# Nanobody substitutions against a Pontibacter DUF429 protein

The starting design is a 122-residue nanobody that sits against loops and helices of a DUF429 domain-containing protein from Pontibacter, shown here as what may be a single domain. All structures and binding effects are computed predictions and may be mistaken.

Target sequence: MDDTHMGIDFGAKLAGTTAVAMVRDGALRLWQSEKGKDADSWLLYLIAELQPKVIFLDAPLSLPKVYAREAFTTASDFFYRQADREVQAMSPMFIGGLTARAIKLRTQLAAQGIAVLETYPSQANRLLFPHLQGYKKSLAALPTYAGALQGLLSCPLPIPPANWHQVDAILAWNSSYRHLHHQAILYGDPKEGVVIV

Starting nanobody: QVQLQESGGGSVQAGGSLTLSCAASGYPFSFLNIGWFRQAPGKENEGVAAITGKDGITTYADSVKGRFTISRDNAKDTVYLRMNSLKPEDTAIYYCASGIDDEEVDDHEEYWGQGTQVTVSS

Here is the predicted structure of the unmutated complex.
Amino acid sequence: MDDTHMGIDFGAKLAGTTAVAMVRDGALRLWQSEKGKDADSWLLYLIAELQPKVIFLDAPLSLPKVYAREAFTTASDFFYRQADREVQAMSPMFIGGLTARAIKLRTQLAAQGIAVLETYPSQANRLLFPHLQGYKKSLAALPTYAGALQGLLSCPLPIPPANWHQVDAILAWNSSYRHLHHQAILYGDPKEGVVIV
Amino acid sequence: QVQLQESGGGSVQAGGSLTLSCAASGYPFSFLNIGWFRQAPGKENEGVAAITGKDGITTYADSVKGRFTISRDNAKDTVYLRMNSLKPEDTAIYYCASGIDDEEVDDHEEYWGQGTQVTVSS
Repeated sequence: MDDTHMGIDFGAKLAGTTAVAMVRDGALRLWQSEKGKDADSWLLYLIAELQPKVIFLDAPLSLPKVYAREAFTTASDFFYRQADREVQAMSPMFIGGLTARAIKLRTQLAAQGIAVLETYPSQANRLLFPHLQGYKKSLAALPTYAGALQGLLSCPLPIPPANWHQVDAILAWNSSYRHLHHQAILYGDPKEGVVIV
Repeated sequence: QVQLQESGGGSVQAGGSLTLSCAASGYPFSFLNIGWFRQAPGKENEGVAAITGKDGITTYADSVKGRFTISRDNAKDTVYLRMNSLKPEDTAIYYCASGIDDEEVDDHEEYWGQGTQVTVSS
């Protein structure tokens, strides 16, 4: 049973858009933060209750290599990691507040023996559902995606996702499943930080 | 919907100066982290300088440190790139770009201007 890993769509602190997916009682369960309340405190509380060993987080967990203090680096890109360019992700520097919160979260959880790895649900969607339309652009597409996920996932999804944040959490969970089963694809330079899908 | 408009490009001789402007609208300016990027013919897009919305923290590419200065004027919702000691290799289309960094809004989109040409002749 793959009940030791968690997928997180990491949203803005107060937006109510942080969503979590994890297997409990043989089925994939979903949680979401509340608008106007601190999602980081809520997430830490939830993680303490659920006790995952591995988390796949949809947020930047590293900065471009140029920010490393190694004397021998020749890197010159201050905005994009190789991983960002490979998966067509936004620069972590444009969402610095979110990036800082994500790295802080990983640091805190590492002290508790919980591994946090970076994933990117938009890339998962491109790999898994190249034939589907409307990802994160139309609520009308949500039922089609829910059906596709129920057919794809390695475990039951008894309650369909209510929004795209929950879809992204499920996709993050699926990437952690693929990783544990040696099916994941790694993007980027290991010395800079990788995105695992 | 953040909208960005660059201006101030043009042609100068090597050693000259130009100041580029990036006017922002469509979102409260203090939530915008804004960077300048450039793309020379046949080259990849590269970051030049950036300034955060909240604290005004600046970052520069090594190739422009000491020659370029980024600043923001919150009264005019405008970011500036002052370029001194220009070299022929600074010739490029310069773009400003932004992301929204707001604790209450989940927006993961990059917003780009249309670009302004800078040409430095030897």

Numbering runs sequentially along each chain, without an antibody scheme. The nanobody's framework residues F37, T59 and A61 and its CDR2 residue A50 cover an aromatic patch formed by target Y67, F78, F79, Y80 and F94. Its CDR3 loop reaches target K13, L14 and T17, while E110 hydrogen-bonds to target Y80 and the S91 backbone.

Each mutant is compared with the parent sequence, meaning the best design up to that point.

## E103G

In CDR3, E103 lies against target K13 and L14, with backbone hydrogen bonds to both and a salt bridge to K13. What happens with glycine there?

The mutant ranks worse and cannot be placed reliably on the target. Glycine may loosen the paired backbone as well as removing side-chain contact.

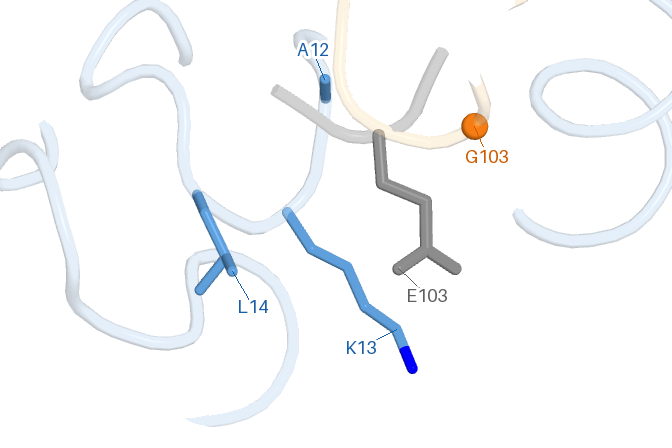
E103G near target A12, K13 and L14, with the old side chain gray, the new one orange and target residues blue. Each close-up shows one of several predicted models, with close polar atoms joined by dashes; the description keeps to bonds found in a majority of the models.

## D101S

D101 in CDR3 rests against target I95 and hydrogen-bonds to the G97 backbone. How does serine compare?

Predicted affinity falls, and the binding mode becomes uncertain. A short, neutral hydroxyl probably suits this backbone less than a carboxylate does.

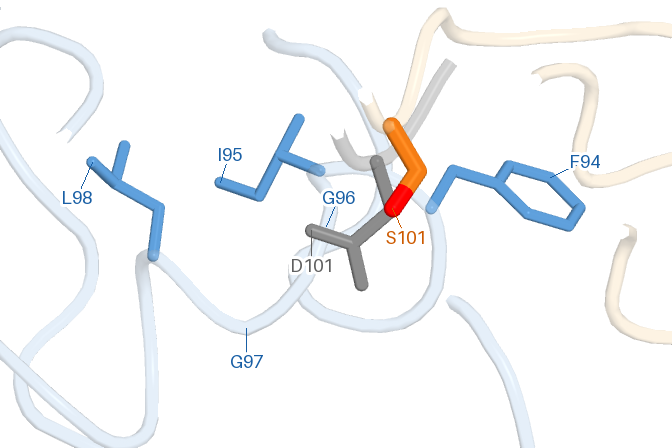
D101S beside target I95, G96 and G97.

## E104G

E104 in CDR3 leans on target L14. What does removing its side chain do?

The mutant comes out ahead in the prediction and becomes the parent sequence. G104 only grazes target L14 and A15, and E103 loses its salt bridge to target K13. These contacts do not explain the gain.

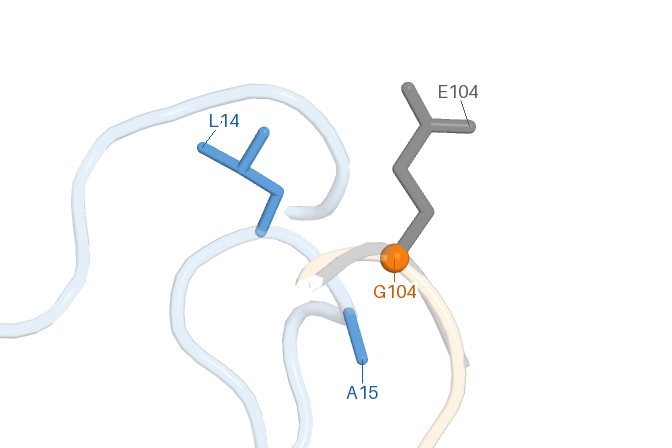
E104G beside target L14 and A15.

## D106V

D106 in CDR3 contacts target T17 and hydrogen-bonds to it. How does valine fare?

It ranks far worse, with no dependable model of the complex. Valine's nonpolar side chain cannot hydrogen-bond, which likely costs the loop an anchor.

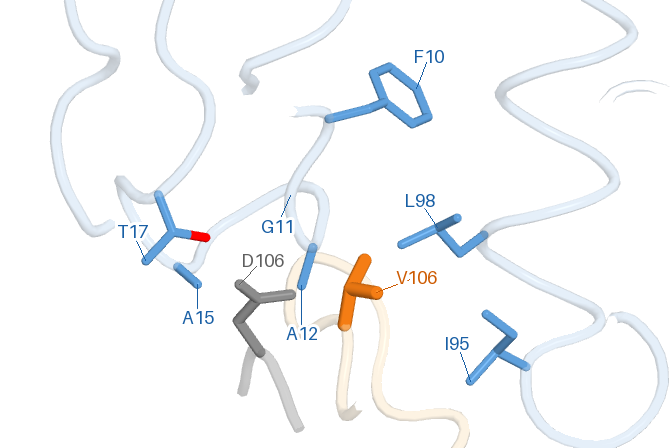
D106V laid onto the parent's pose, near target G11, A12 and T17.

## N33Y

N33 in CDR1 touches target F94 and hydrogen-bonds to its backbone. What follows from substituting tyrosine?

Predicted affinity falls sharply, and the nanobody's placement is unclear. The ring is probably too bulky for a spot where a small amide reaches the target backbone.

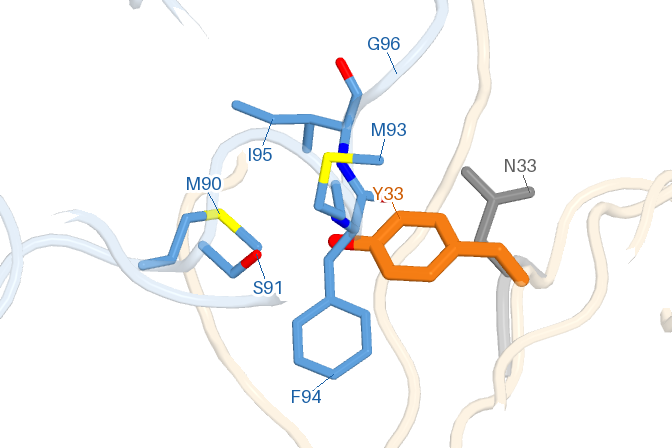
N33Y laid onto the parent's pose, near target M93, F94 and I95.

## G99R

G99 in CDR3 makes faint contact with target M90 and F94. What does arginine do here?

The mutant comes out far behind in the prediction, without a trustworthy pose. A long, charged side chain may fit poorly beside these hydrophobic residues, or the loop may need glycine's backbone freedom.

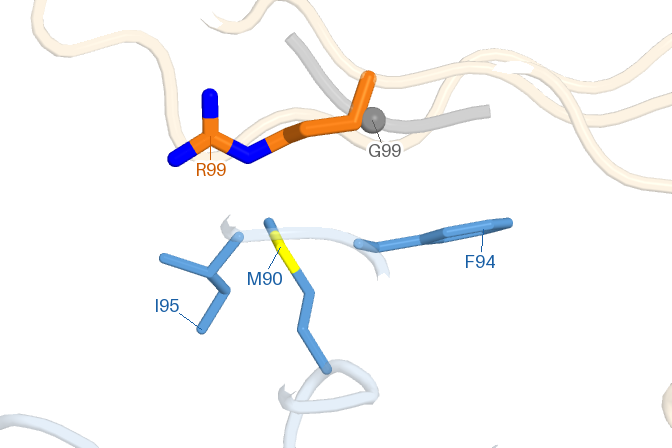
G99R near target M90, F94 and I95.

## E103W

E103 in CDR3 still contacts target K13 and L14 and pairs with their backbone. How does tryptophan compare?

It ranks far worse, and the complex is too uncertain to read contacts from. With glycine also unfavorable, the pairing may be best supported by a flexible, polar side chain of moderate size.

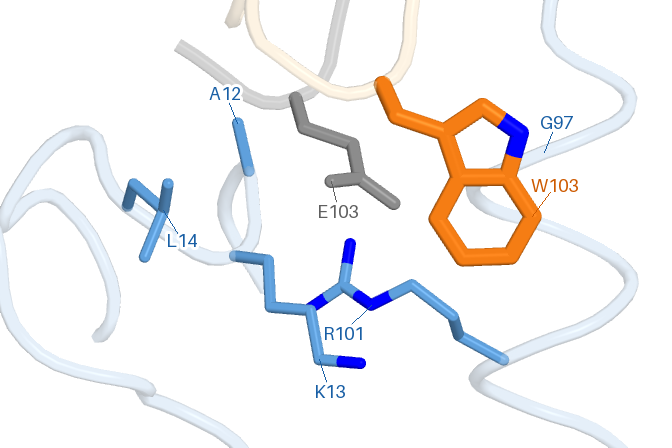
E103W near target K13, L14, G97 and R101.

## H108K

H108 in CDR3 just brushes target M90 and L98. What changes with lysine?

Predicted affinity rises, and H108K joins E104G in the parent sequence. K108 forms a salt bridge with target D9 and a hydrogen bond to the F10 backbone. Its length and positive charge apparently reach strand partners that histidine leaves unused.

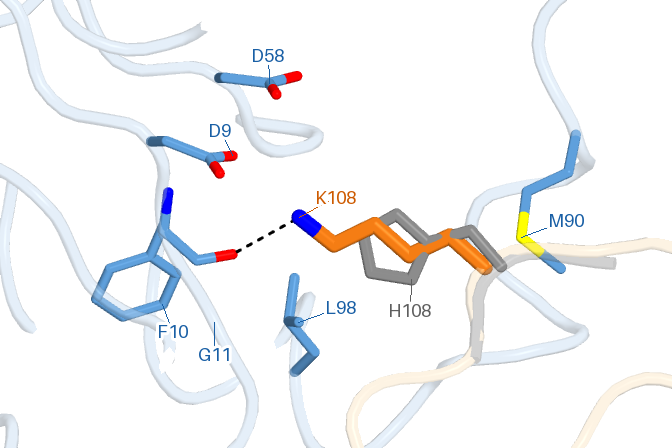
H108K among target D9, F10, D58, M90 and L98.

## G104D

G104 in CDR3 lightly touches target L14, A15 and K35. What is the effect of aspartate?

The mutant ranks about level, so glycine stays. D104 makes only glancing contact with target L14 and A15. Since an acid is tolerated, the earlier gain may reflect removing glutamate's length more than its charge.

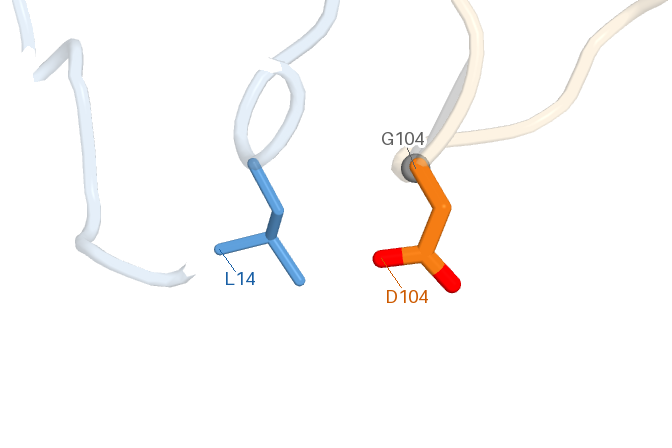
G104D beside target L14.

## G35H

G35 in CDR1 sits at the edge of contact with target F79 and F94. How does histidine fare?

Predicted affinity drops steeply, and no reliable pose emerges. Glycine probably leaves room for the target's rings, which histidine would crowd.

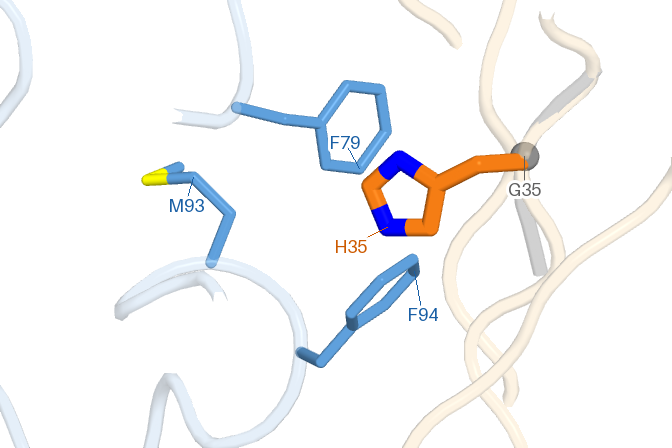
G35H laid onto the parent's pose, near target F79, M93 and F94.

## D101L

D101 in CDR3 now hydrogen-bonds to the backbone of both target G96 and G97, while resting against I95. What does leucine do in its place?

The mutant ranks far worse, with its position on the target unresolved. Leucine resembles aspartate in shape but cannot accept hydrogen bonds. Together with serine's result, this suggests that the carboxylate is what matters.

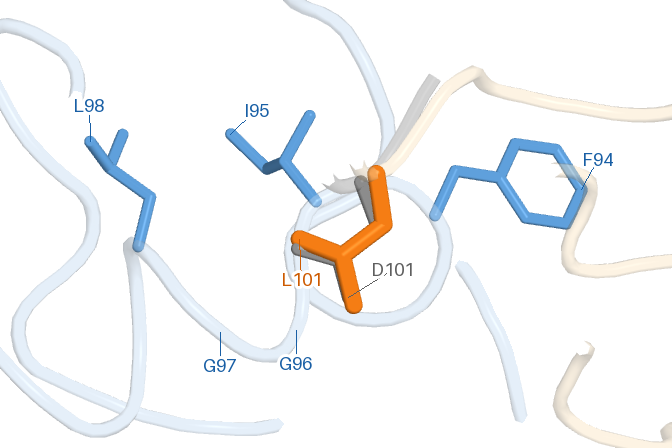
D101L beside target I95, G96 and G97.

## S98L

The nanobody's S98, in CDR3, skims target F94. What happens when it becomes leucine?

This mutant lands far behind in the prediction and lacks a credible pose. So light a contact explains little, though a larger side chain might disturb the base of CDR3.

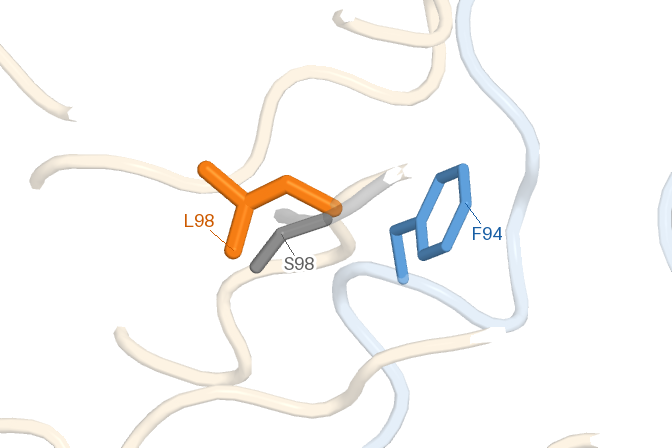
S98L laid onto the parent's pose, near target F94.

## T59L

T59, at the end of CDR2, lies against target F78. How does leucine compare?

It ranks worse. L59 meets the same ring and gains no new partner, so the contacts leave the decline unexplained. Threonine's branched shape may better suit the nanobody's local backbone.

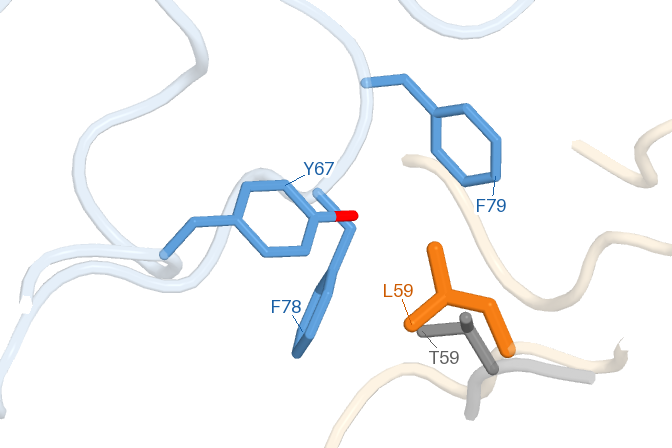
T59L near target Y67, F78 and F79.

## A50L

A50 in CDR2 rests against target F79. What follows from lengthening it to leucine?

Predicted affinity rises substantially, and A50L enters the parent sequence alongside E104G and H108K. L50 keeps the contact with target F79 and also reaches F94. It likely fills hydrophobic space between the rings that alanine leaves open.

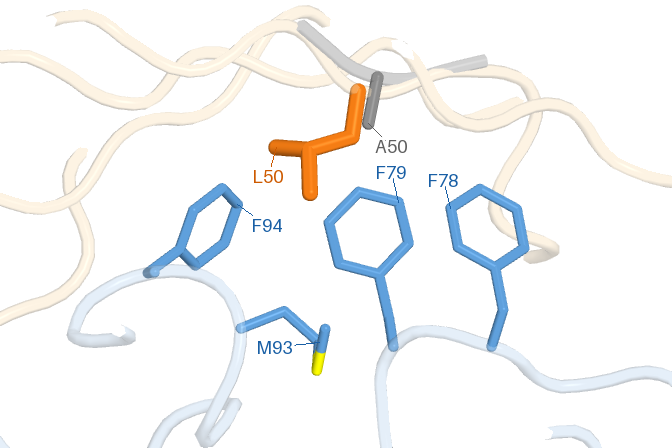
A50L among target F78, F79, M93 and F94.

## G99R with K108 and L50

G99 in CDR3 still only grazes target M90 and F94. How does arginine fare in the updated parent sequence?

It again ranks far worse, with no convincing placement. The same result in both backgrounds points to a local problem, such as crowding or backbone strain.

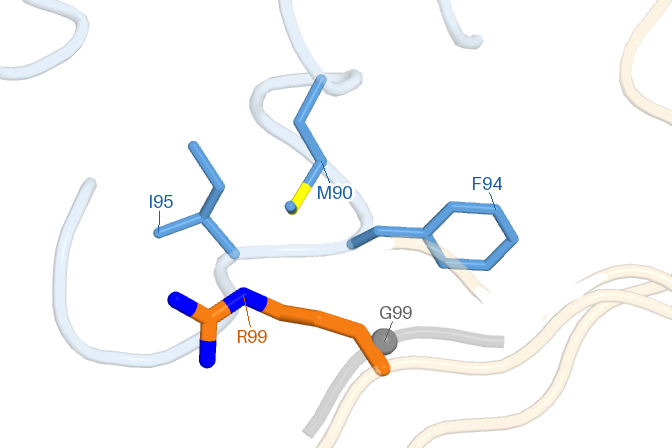
G99R near target M90, F94 and I95.

## D102N

D102 in CDR3 has only marginal contact with target A12. What does swapping its acid for an amide do?

The mutant comes out behind in the prediction. N102 brushes target A12 just as lightly, so direct contacts do not account for the difference. The charge may help shape the loop.

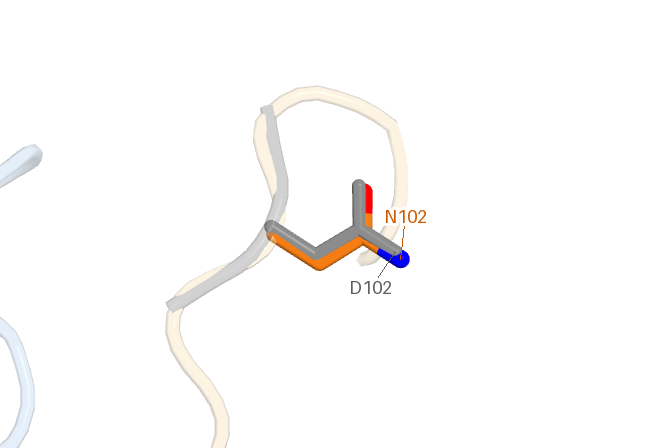
Close-up of D102N, with no target residue near enough to be drawn.

## D106E

D106 in CDR3 lies against target G11 and T17 and hydrogen-bonds to T17. How does the longer glutamate compare?

Predicted affinity falls. E106 keeps the T17 interactions, adds a hydrogen bond to the target A12 backbone and touches H165, but loses the G11 contact. Added contacts need not help: given valine's result too, this site seems to prefer an acid of aspartate's length.

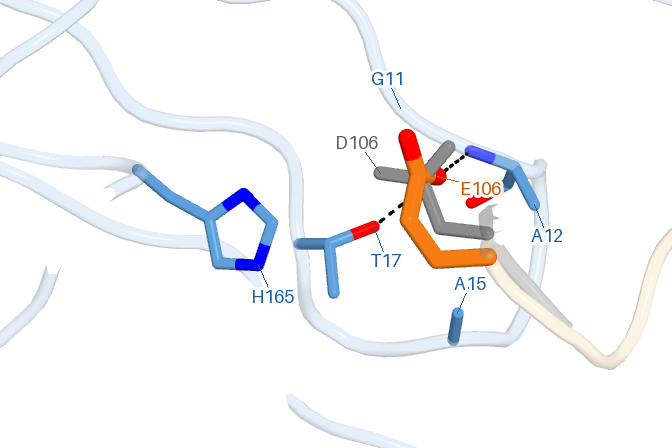
D106E among target G11, A12, T17 and H165.

## The resulting design

The best design overall carries A50L, E104G and H108K. It ranks far better than the start, and its interface is predicted with confidence.

Final nanobody: QVQLQESGGGSVQAGGSLTLSCAASGYPFSFLNIGWFRQAPGKENEGVALITGKDGITTYADSVKGRFTISRDNAKDTVYLRMNSLKPEDTAIYYCASGIDDEGVDDKEEYWGQGTQVTVSS

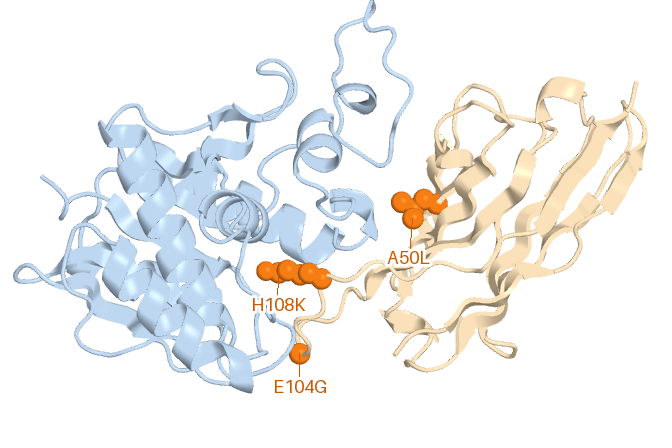
The whole complex, with the target pale blue, the nanobody pale orange and the side chains that differ from the start as orange spheres.

## What this target wants from a binder

The predictions favor well-fitted hydrophobic contact with target F79 and F94. Leucine at nanobody position 50 touches both, alongside F37, while A97 meets F94 and T59 covers target F78. The contacts of F37, A97 and E110, which engages target Y80, M90, S91 and F94, persist but are untested by substitution.

Around that patch, the predictions favor specific polar side chains on the nanobody: asparagine at 33 for the target F94 backbone, aspartate at 101 for the G96 and G97 backbone, aspartate at 106 for T17, and lysine at 108 for D9 and F10. Glutamate is preferred at 103, where the backbone pairs with target K13 and L14, even without a salt bridge. Position 104 does best with glycine or aspartate, and 102 prefers aspartate to asparagine.

The changes to avoid, as modelled, are added bulk at nanobody positions 33, 35, 98, 99 and 103, leucine at 59, and hydrophobic replacements for the aspartates at 101 and 106. Light contact does not necessarily mean spare room: next to target F94, the predictions favor keeping G35, S98 and G99 small.